# Reshaping a minibinder against a Schistosoma transposase

A tryptophan sits on a helix near the start of our target, offering a binder a broad ring to pack against and an NH group to hydrogen bond with. The target sequence comes from a Schistosoma transposase, and the binder is an 87-residue, three-helix miniprotein.

Target: MEDNWKSIKEALTSTCQEVLGLNKHHHKEWVSIETLDSIKERKNKKLAINNSRTRAENVQAQAECIEANKQVKKNIKADKRKYVEELSTTV

Starting binder: SPEDELMINMLMGLAKGFSPKIQAAVLKMAKLLVKIMNIVKALLAEPDPDSPKAQKRYKKDMKKARKLYKKILASIKRVDAEMAANQ

Predicted complex (target, then binder):
């Protein structure tokens, strides 16, 4: 009986902390391989900015880096949405 | 939704042996949890998250969700005190 109240508290607080991003420990267990690949691609695009040799190359590299960053943000949000939906089924 | 009902039913199942007052508190906390989950799910479904309008909504709705969590924590504290008093 006492363990049921402890279980209720843990389910409420743990789920809220994960969903609200208040747990600063690793969310990386739910990060997909696709997201990791997009992070690597963003890093490559950032390097291309530093390696550009003309103004046209620099402008193109910056545009590609902006797009790569948007893709990383999109992928992370998709991963988190899936994780939050899974939490809804396991509470 | 089915996920919302599953979450509420699981928590109420764990609460079944408690007093009606405590069961009512658990139900309210479960409904608050459902509301928090739905706010965050809607924010994560935003198709254009970088727009100024989406960023303003995100800030507003996350603030609301955190306030709901504070209500859950306050209710937990009250139930904890009631459990300790009834030892």
């Amino acid at each position: 009986m006492e363990d049921n109240w402890k279980s209720i508290k843990e389910a409420l607080t743990s789920t809220c902390q994960e969903v609200l991003g208040l747990n600063k420990h690793h969310h990386k267990e739910w990060v997909s391989i696709e997201t990791l690949d997009s992070i690597k691609e963003r890093k490559n695009k950032k390097l291309a900015i530093n390696n550009s040799r003309t103004r046209a190359e620099n402008v193109q590299a910056q545009a590609e880096c902006i797009e790569a960053n948007k893709q990383v943000k999109k992928n992370i949000k998709a991963d988190k949405r899936k994780y939050v939906e899974e939490l809804s089924t396991t509470v | 939704s089915p996920e919302d009902e599953l979450m509420i039913n699981m928590l109420m199942g764990l609460a079944k042996g408690f007093s009606p007052k405590i069961q009512a508190a658990v139900l309210k906390m479960a409904k608050l949890l459902v509301k928090i989950m739905n706010i965050v799910k809607a924010l994560l479904a935003e198709p254009d998250p970088d727009s100024p309008k989406a960023q303003k909504r995100y800030k507003k709705d996350m603030k609301k969700a955190r306030k709901l969590y504070k209500k859950i924590l306050a209710s937990i504290k009250r139930v904890d005190a009631e459990m300790a008093a009834n030892q």

That tryptophan is W5, and binder residues F18, M29, I76, V79 and M83 gather around it. All structures and binding changes here are computed predictions, not laboratory measurements. Each mutant is compared with the template, the best design so far, and its substitutions carry forward only if it does better.

## E3H

Is E3H favourable or unfavourable for binding?

Prediction: Neither; it looks neutral. On binder helix 1, histidine keeps glutamate's contact with target S88 and adds T89. The negative charge seems dispensable in this pose.

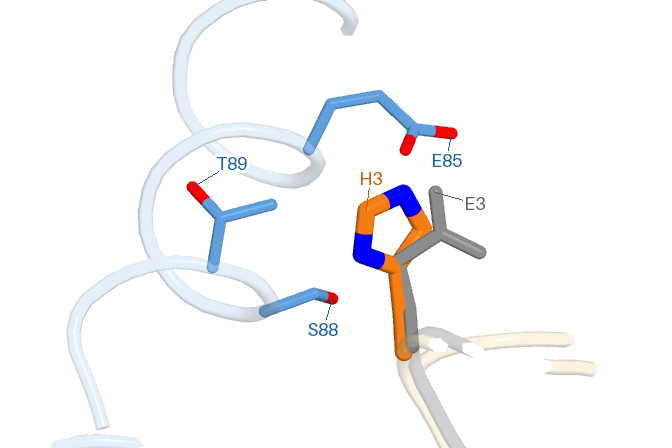
E3H beside target E85, S88 and T89, with the old side chain gray, the new one orange and target residues blue. Dashes in these pictures mark polar contacts in a single prediction; a bond that most other predictions lack is treated as absent in the text.

## F18A+V40Q+Y69F

After F18A+V40Q+Y69F, does the binder bind more or less avidly?

Prediction: Less avidly, it seems. Alanine gives up loop residue F18's packing against target M1, N4 and W5. On helix 3, F69 lacks tyrosine's hydroxyl and loses the hydrogen bond to target Q17. Helix 2's Q40 gains one to target W30, and the pose shifts. The losses probably outweigh the gain, though no single substitution can be blamed.

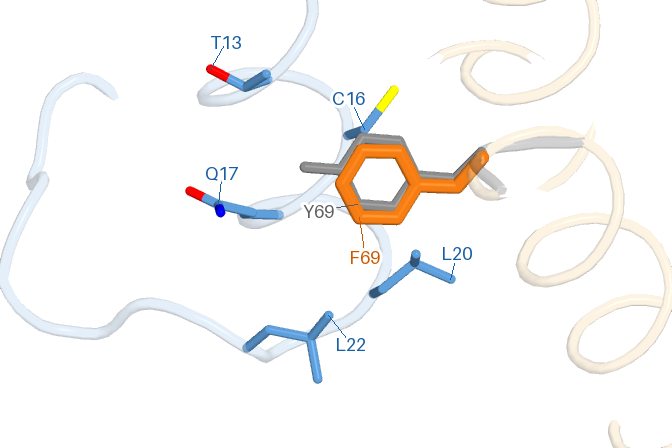
Y69F with target C16, Q17, L20 and L22, the old binder overlaid on the new pose.

## D50E

Would you expect D50E to help the binder engage the target?

Prediction: No, engagement seems unaffected. This loop aspartate only grazes target K70 and K73, whereas the longer glutamate forms a salt bridge with K73. Competition from water may leave that bridge worth little.

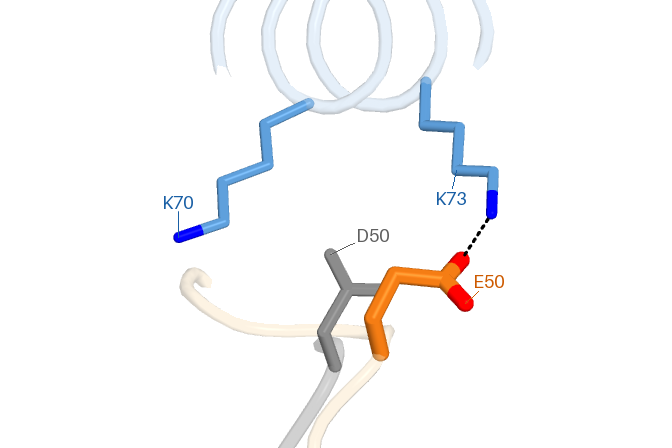
D50E near target K70 and K73.

## E3M+M29E

Does E3M+M29E make the binder stickier?

Prediction: No, about equally sticky. Binder position 3 trades target S88 for T89. On helix 2, E29 keeps methionine's contact with target L12 but loses W5. New contacts elsewhere, including a salt bridge from binder K41 to target E85, may compensate.

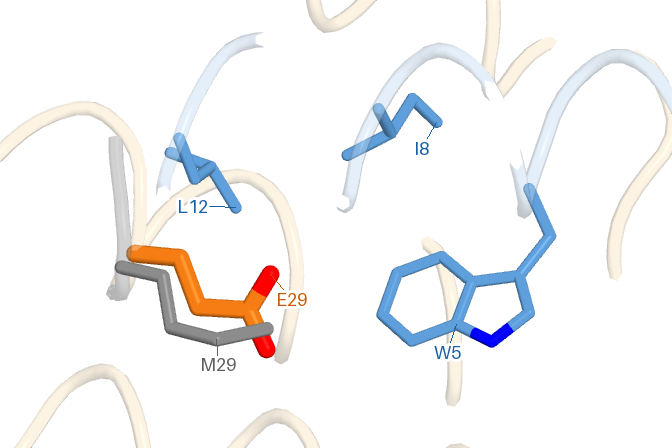
M29E beside target W5, I8 and L12.

## M7W+M10Y

Is M7W+M10Y favourable or unfavourable?

Prediction: Neither. Both helix 1 aromatics retain the methionines' contacts, and W7 also reaches target T15 and hydrogen bonds to the backbone of target L87. However, binder M37 loses target T15, V19 and V84, so the extra bulk may simply redistribute packing.

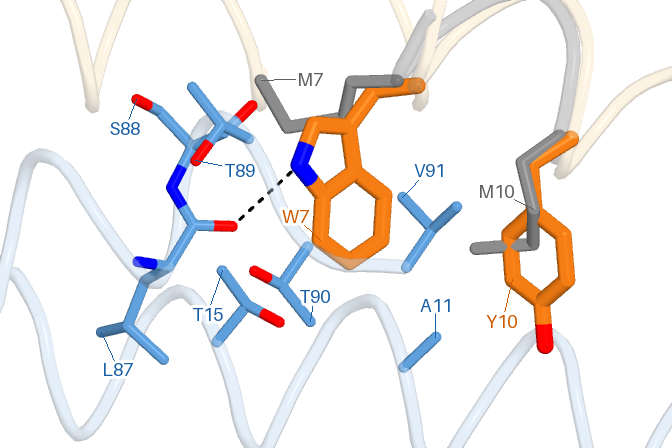
M7W+M10Y with target T15, L87, S88 and V91.

## M37P+D80E

With M37P+D80E, is binding more or less avid?

Prediction: Far less avid, it seems. In the template, M37 nestles among target T15, V19, V84, L87 and S88, while D80 on helix 3 bonds to target W5 and K9. The mutant cannot be placed reliably, so its contacts are unknown. Proline could disrupt helix 2, but its effect is not separated from that of D80E.

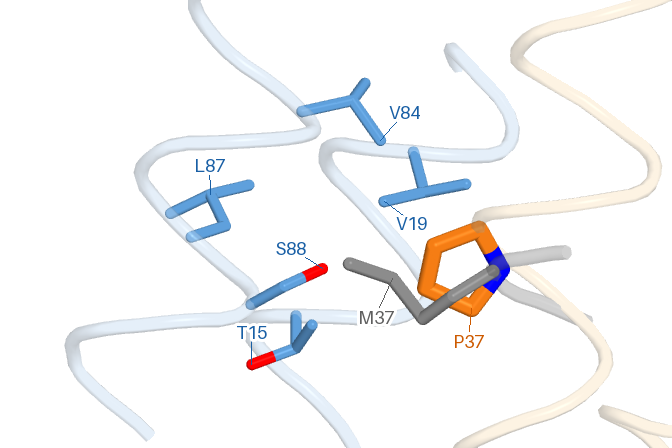
M37P overlaid on the template's pose, with target T15, V19, V84, L87 and S88.

## K41F+A45L

Should K41F+A45L help the binder engage?

Prediction: Yes, it should help. On helix 2, K41 contacts target V84, E85 and S88, and A45 just brushes target R81. In the mutant the pose shifts: F41 lies against target W30, I76 and K80, while L45 meets target V72, K73 and I76 and makes a backbone hydrogen bond to R42.

The two greasy side chains plausibly suit this largely hydrophobic patch, though they share the credit. This mutant becomes the template.

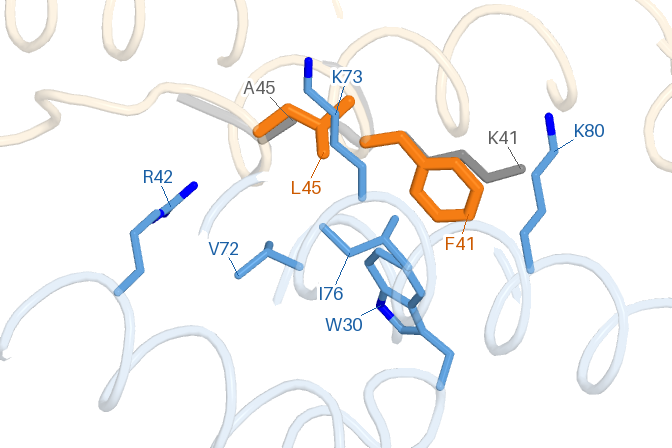
K41F+A45L with target W30, R42, V72, K73, I76 and K80, the old binder overlaid on the new pose.

## F41E

After F41E, does the binder hold on more or less avidly?

Prediction: More avidly, it seems. Glutamate gives up the ring's contact with target W30, keeps target I76 and forms a salt bridge with target K80. Meanwhile, binder M37 picks up target V19, W30 and K80. Pairing with the lysine's charge appears more useful here than aromatic bulk. E41 joins the template.

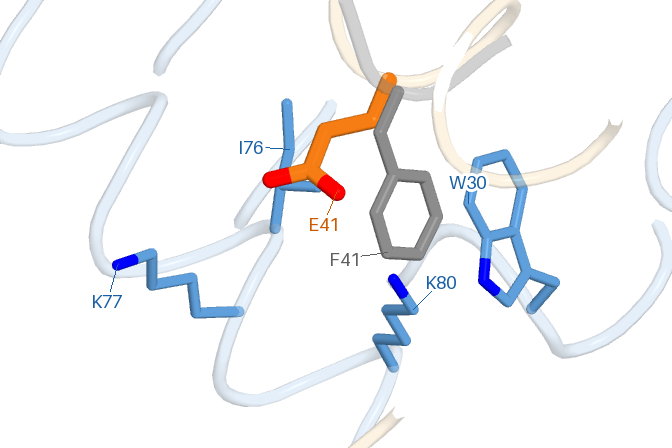
F41E among target W30, I76, K77 and K80.

## F18L+I22R+L43H

Is F18L+I22R+L43H favourable or unfavourable for binding?

Prediction: Favourable. In the loop, L18 keeps target W5 but lets go of M1 and N4. On helix 2, R22 only skims target M1, and position 43 has no lasting contact before or after. These contacts do not explain the gain, though farther away binder E3, L6 and M7 newly reach target K77, R81 and Y83, respectively. All three substitutions carry forward.

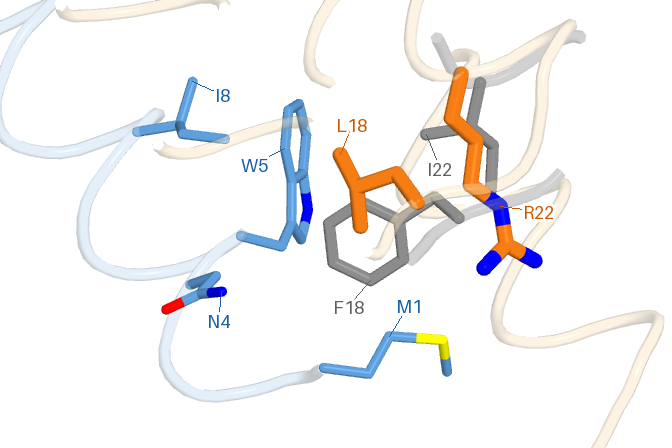
F18L+I22R near target M1, N4, W5 and I8.

## E3D

Does E3D make the binder stickier to the target?

Prediction: No, less sticky. In the current pose, binder E3 rests along target K77, K80 and R81 and forms a salt bridge with R81. Aspartate, one carbon shorter, keeps the bridge but loses the packing. A position that tolerates change in the starting pose now seems to need reach as well as charge.

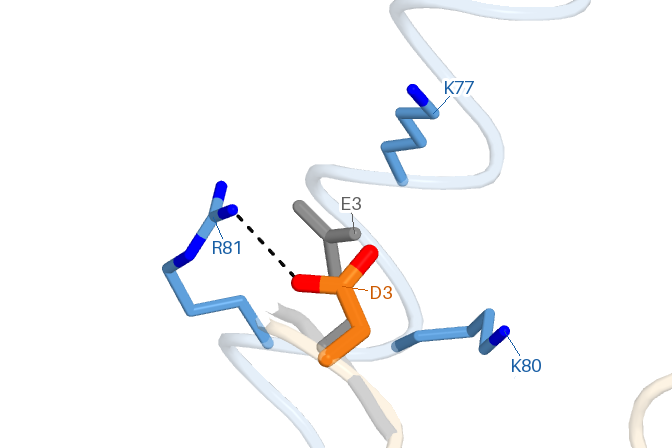
E3D beside target K77, K80 and R81.

## D4Q+V40M

Would you expect D4Q+V40M to help engagement?

Prediction: No, it should hinder it. On helix 1, Q4 drops a negative charge and a marginal contact with target K80. On helix 2, M40 keeps target V19 but exchanges W30 for L20. Either weaker charge attraction or lost tryptophan packing could be responsible.

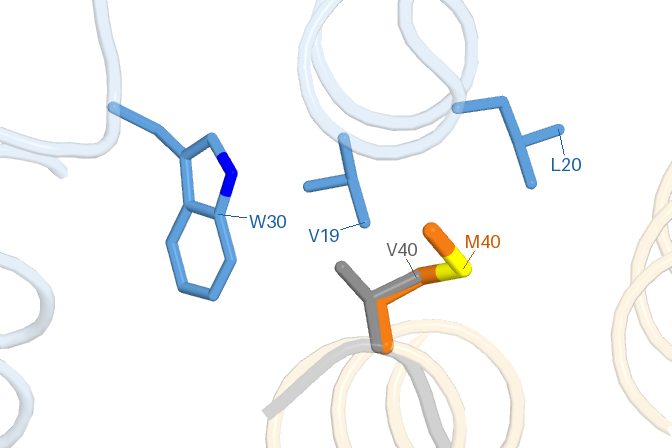
V40M with target V19, L20 and W30.

## I76W

Is the binder stickier with I76W?

Prediction: No, about equally sticky. On binder helix 3, tryptophan touches target W5 and K9 just as isoleucine does. Binder R22 and V26 gain contact with W5, but M83 loses it and D80 loses its salt bridge to target K9, suggesting an even trade.

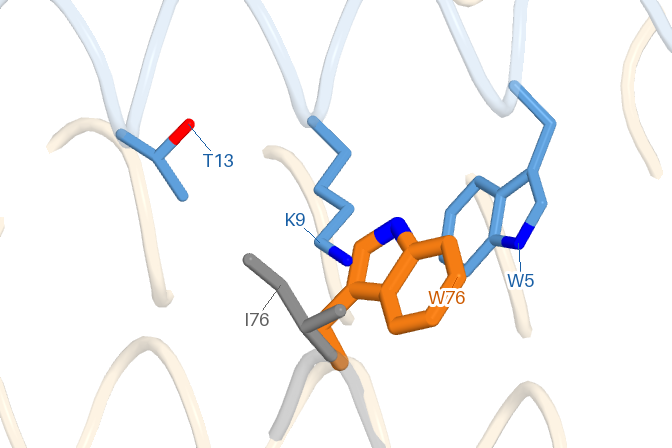
Binder I76W beside target W5, K9 and T13.

## L44E

Is L44E favourable or unfavourable?

Prediction: Strongly unfavourable. On helix 2, L44 sits against target W30 and I76 and makes a backbone hydrogen bond to R42. Glutamate leaves W30 and makes only glancing contact with target I39, R42, V72 and I76. It probably puts a charge in a greasy patch without the salt bridge that supports binder E41.

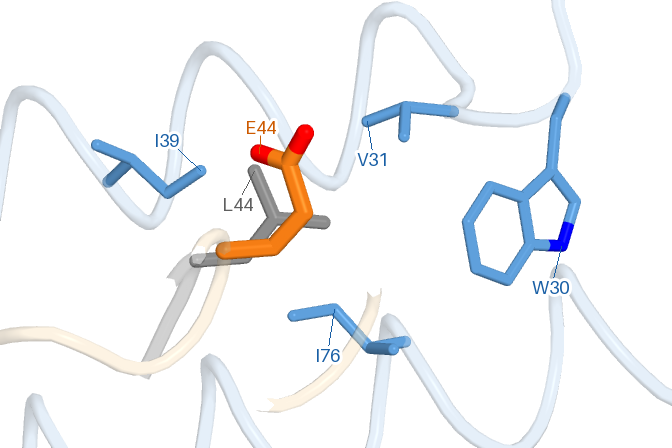
L44E among target W30, V31, I39 and I76.

## M7I+P47E

After M7I+P47E, does the binder bind more or less avidly?

Prediction: Much less avidly, it seems. Binder M7 spans target Y83, V84 and L87, while the shorter, branched isoleucine reaches only V84. E47 gains a backbone hydrogen bond to target K46, which proline scarcely contacts. Lost helix 1 packing, a floppier loop at position 47, or both could explain the drop.

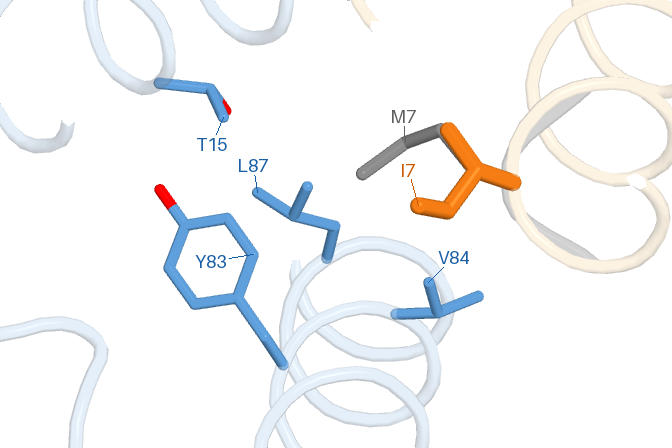
M7I with target T15, Y83, V84 and L87.

## L18I+R22K

Should L18I+R22K help the binder engage the target?

Prediction: No, engagement seems unaffected. I18 swaps packing against target W5 for faint contact with M1 and E2, and K22 loses arginine's slight touch on target M1. This edge of the interface appears forgiving.

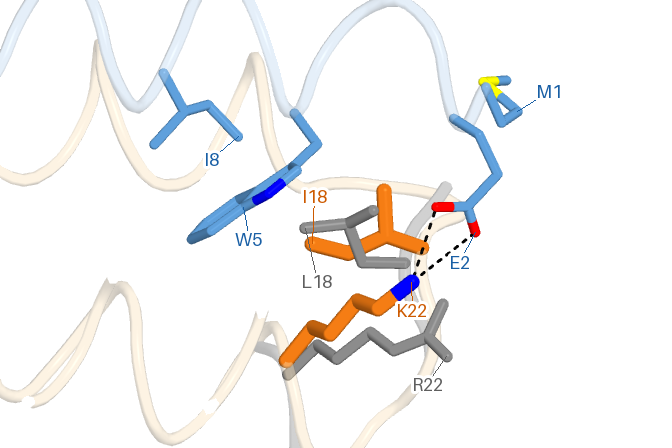
L18I+R22K near target M1, E2, W5 and I8.

## E3D+A30G+I76K

Does E3D+A30G+I76K make the binder stickier?

Prediction: No, far less sticky. Binder D3 forms a salt bridge with target K77 but loses K80 and R81. Binder K76 leaves target W5 and stays beside K9, a like charge. Position 30 hardly contacts target L12 either way, though glycine may loosen helix 2. E3D alone is predicted to cost less, so one or both companions probably add to the damage.

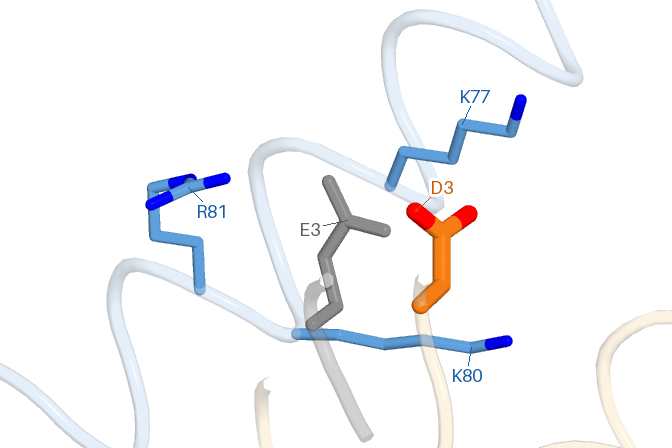
E3D with target K77, K80 and R81.

## What this target wants

The best design carries F18L+I22R+K41E+L43H+A45L. It has a confidently modelled interface and is predicted to bind far better than the starting binder.

Final binder: SPEDELMINMLMGLAKGLSPKRQAAVLKMAKLLVKIMNIVEAHLLEPDPDSPKAQKRYKKDMKKARKLYKKILASIKRVDAEMAANQ

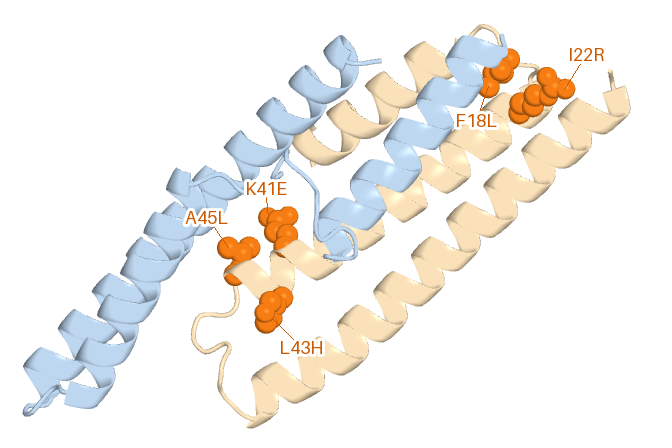
The final complex, with the target pale blue, the binder pale orange and side chains that differ from the start as orange spheres.

The predictions favor a hydrophobic face on binder helix 2: M37 and V40 against target V19 and W30, L44 against target W30 and I76, and L45 against target V72 and I76. Beside that face, they favor glutamates at binder positions 3 and 41, paired with target R81 and K80, and a long, flexible M7 across target Y83, V84 and L87.

On helix 3, the favored design keeps a hydrophobic residue at position 76 against target W5, with Y69 and D80 hydrogen bonding to target Q17 and W5, although neither polar contact is tested alone.

The clearest things to avoid are glutamate at binder position 44 and the shorter aspartate at position 3. Proline or glycine in helix 2, isoleucine at 7 and lysine at 76 also look risky, but each is seen only alongside other substitutions.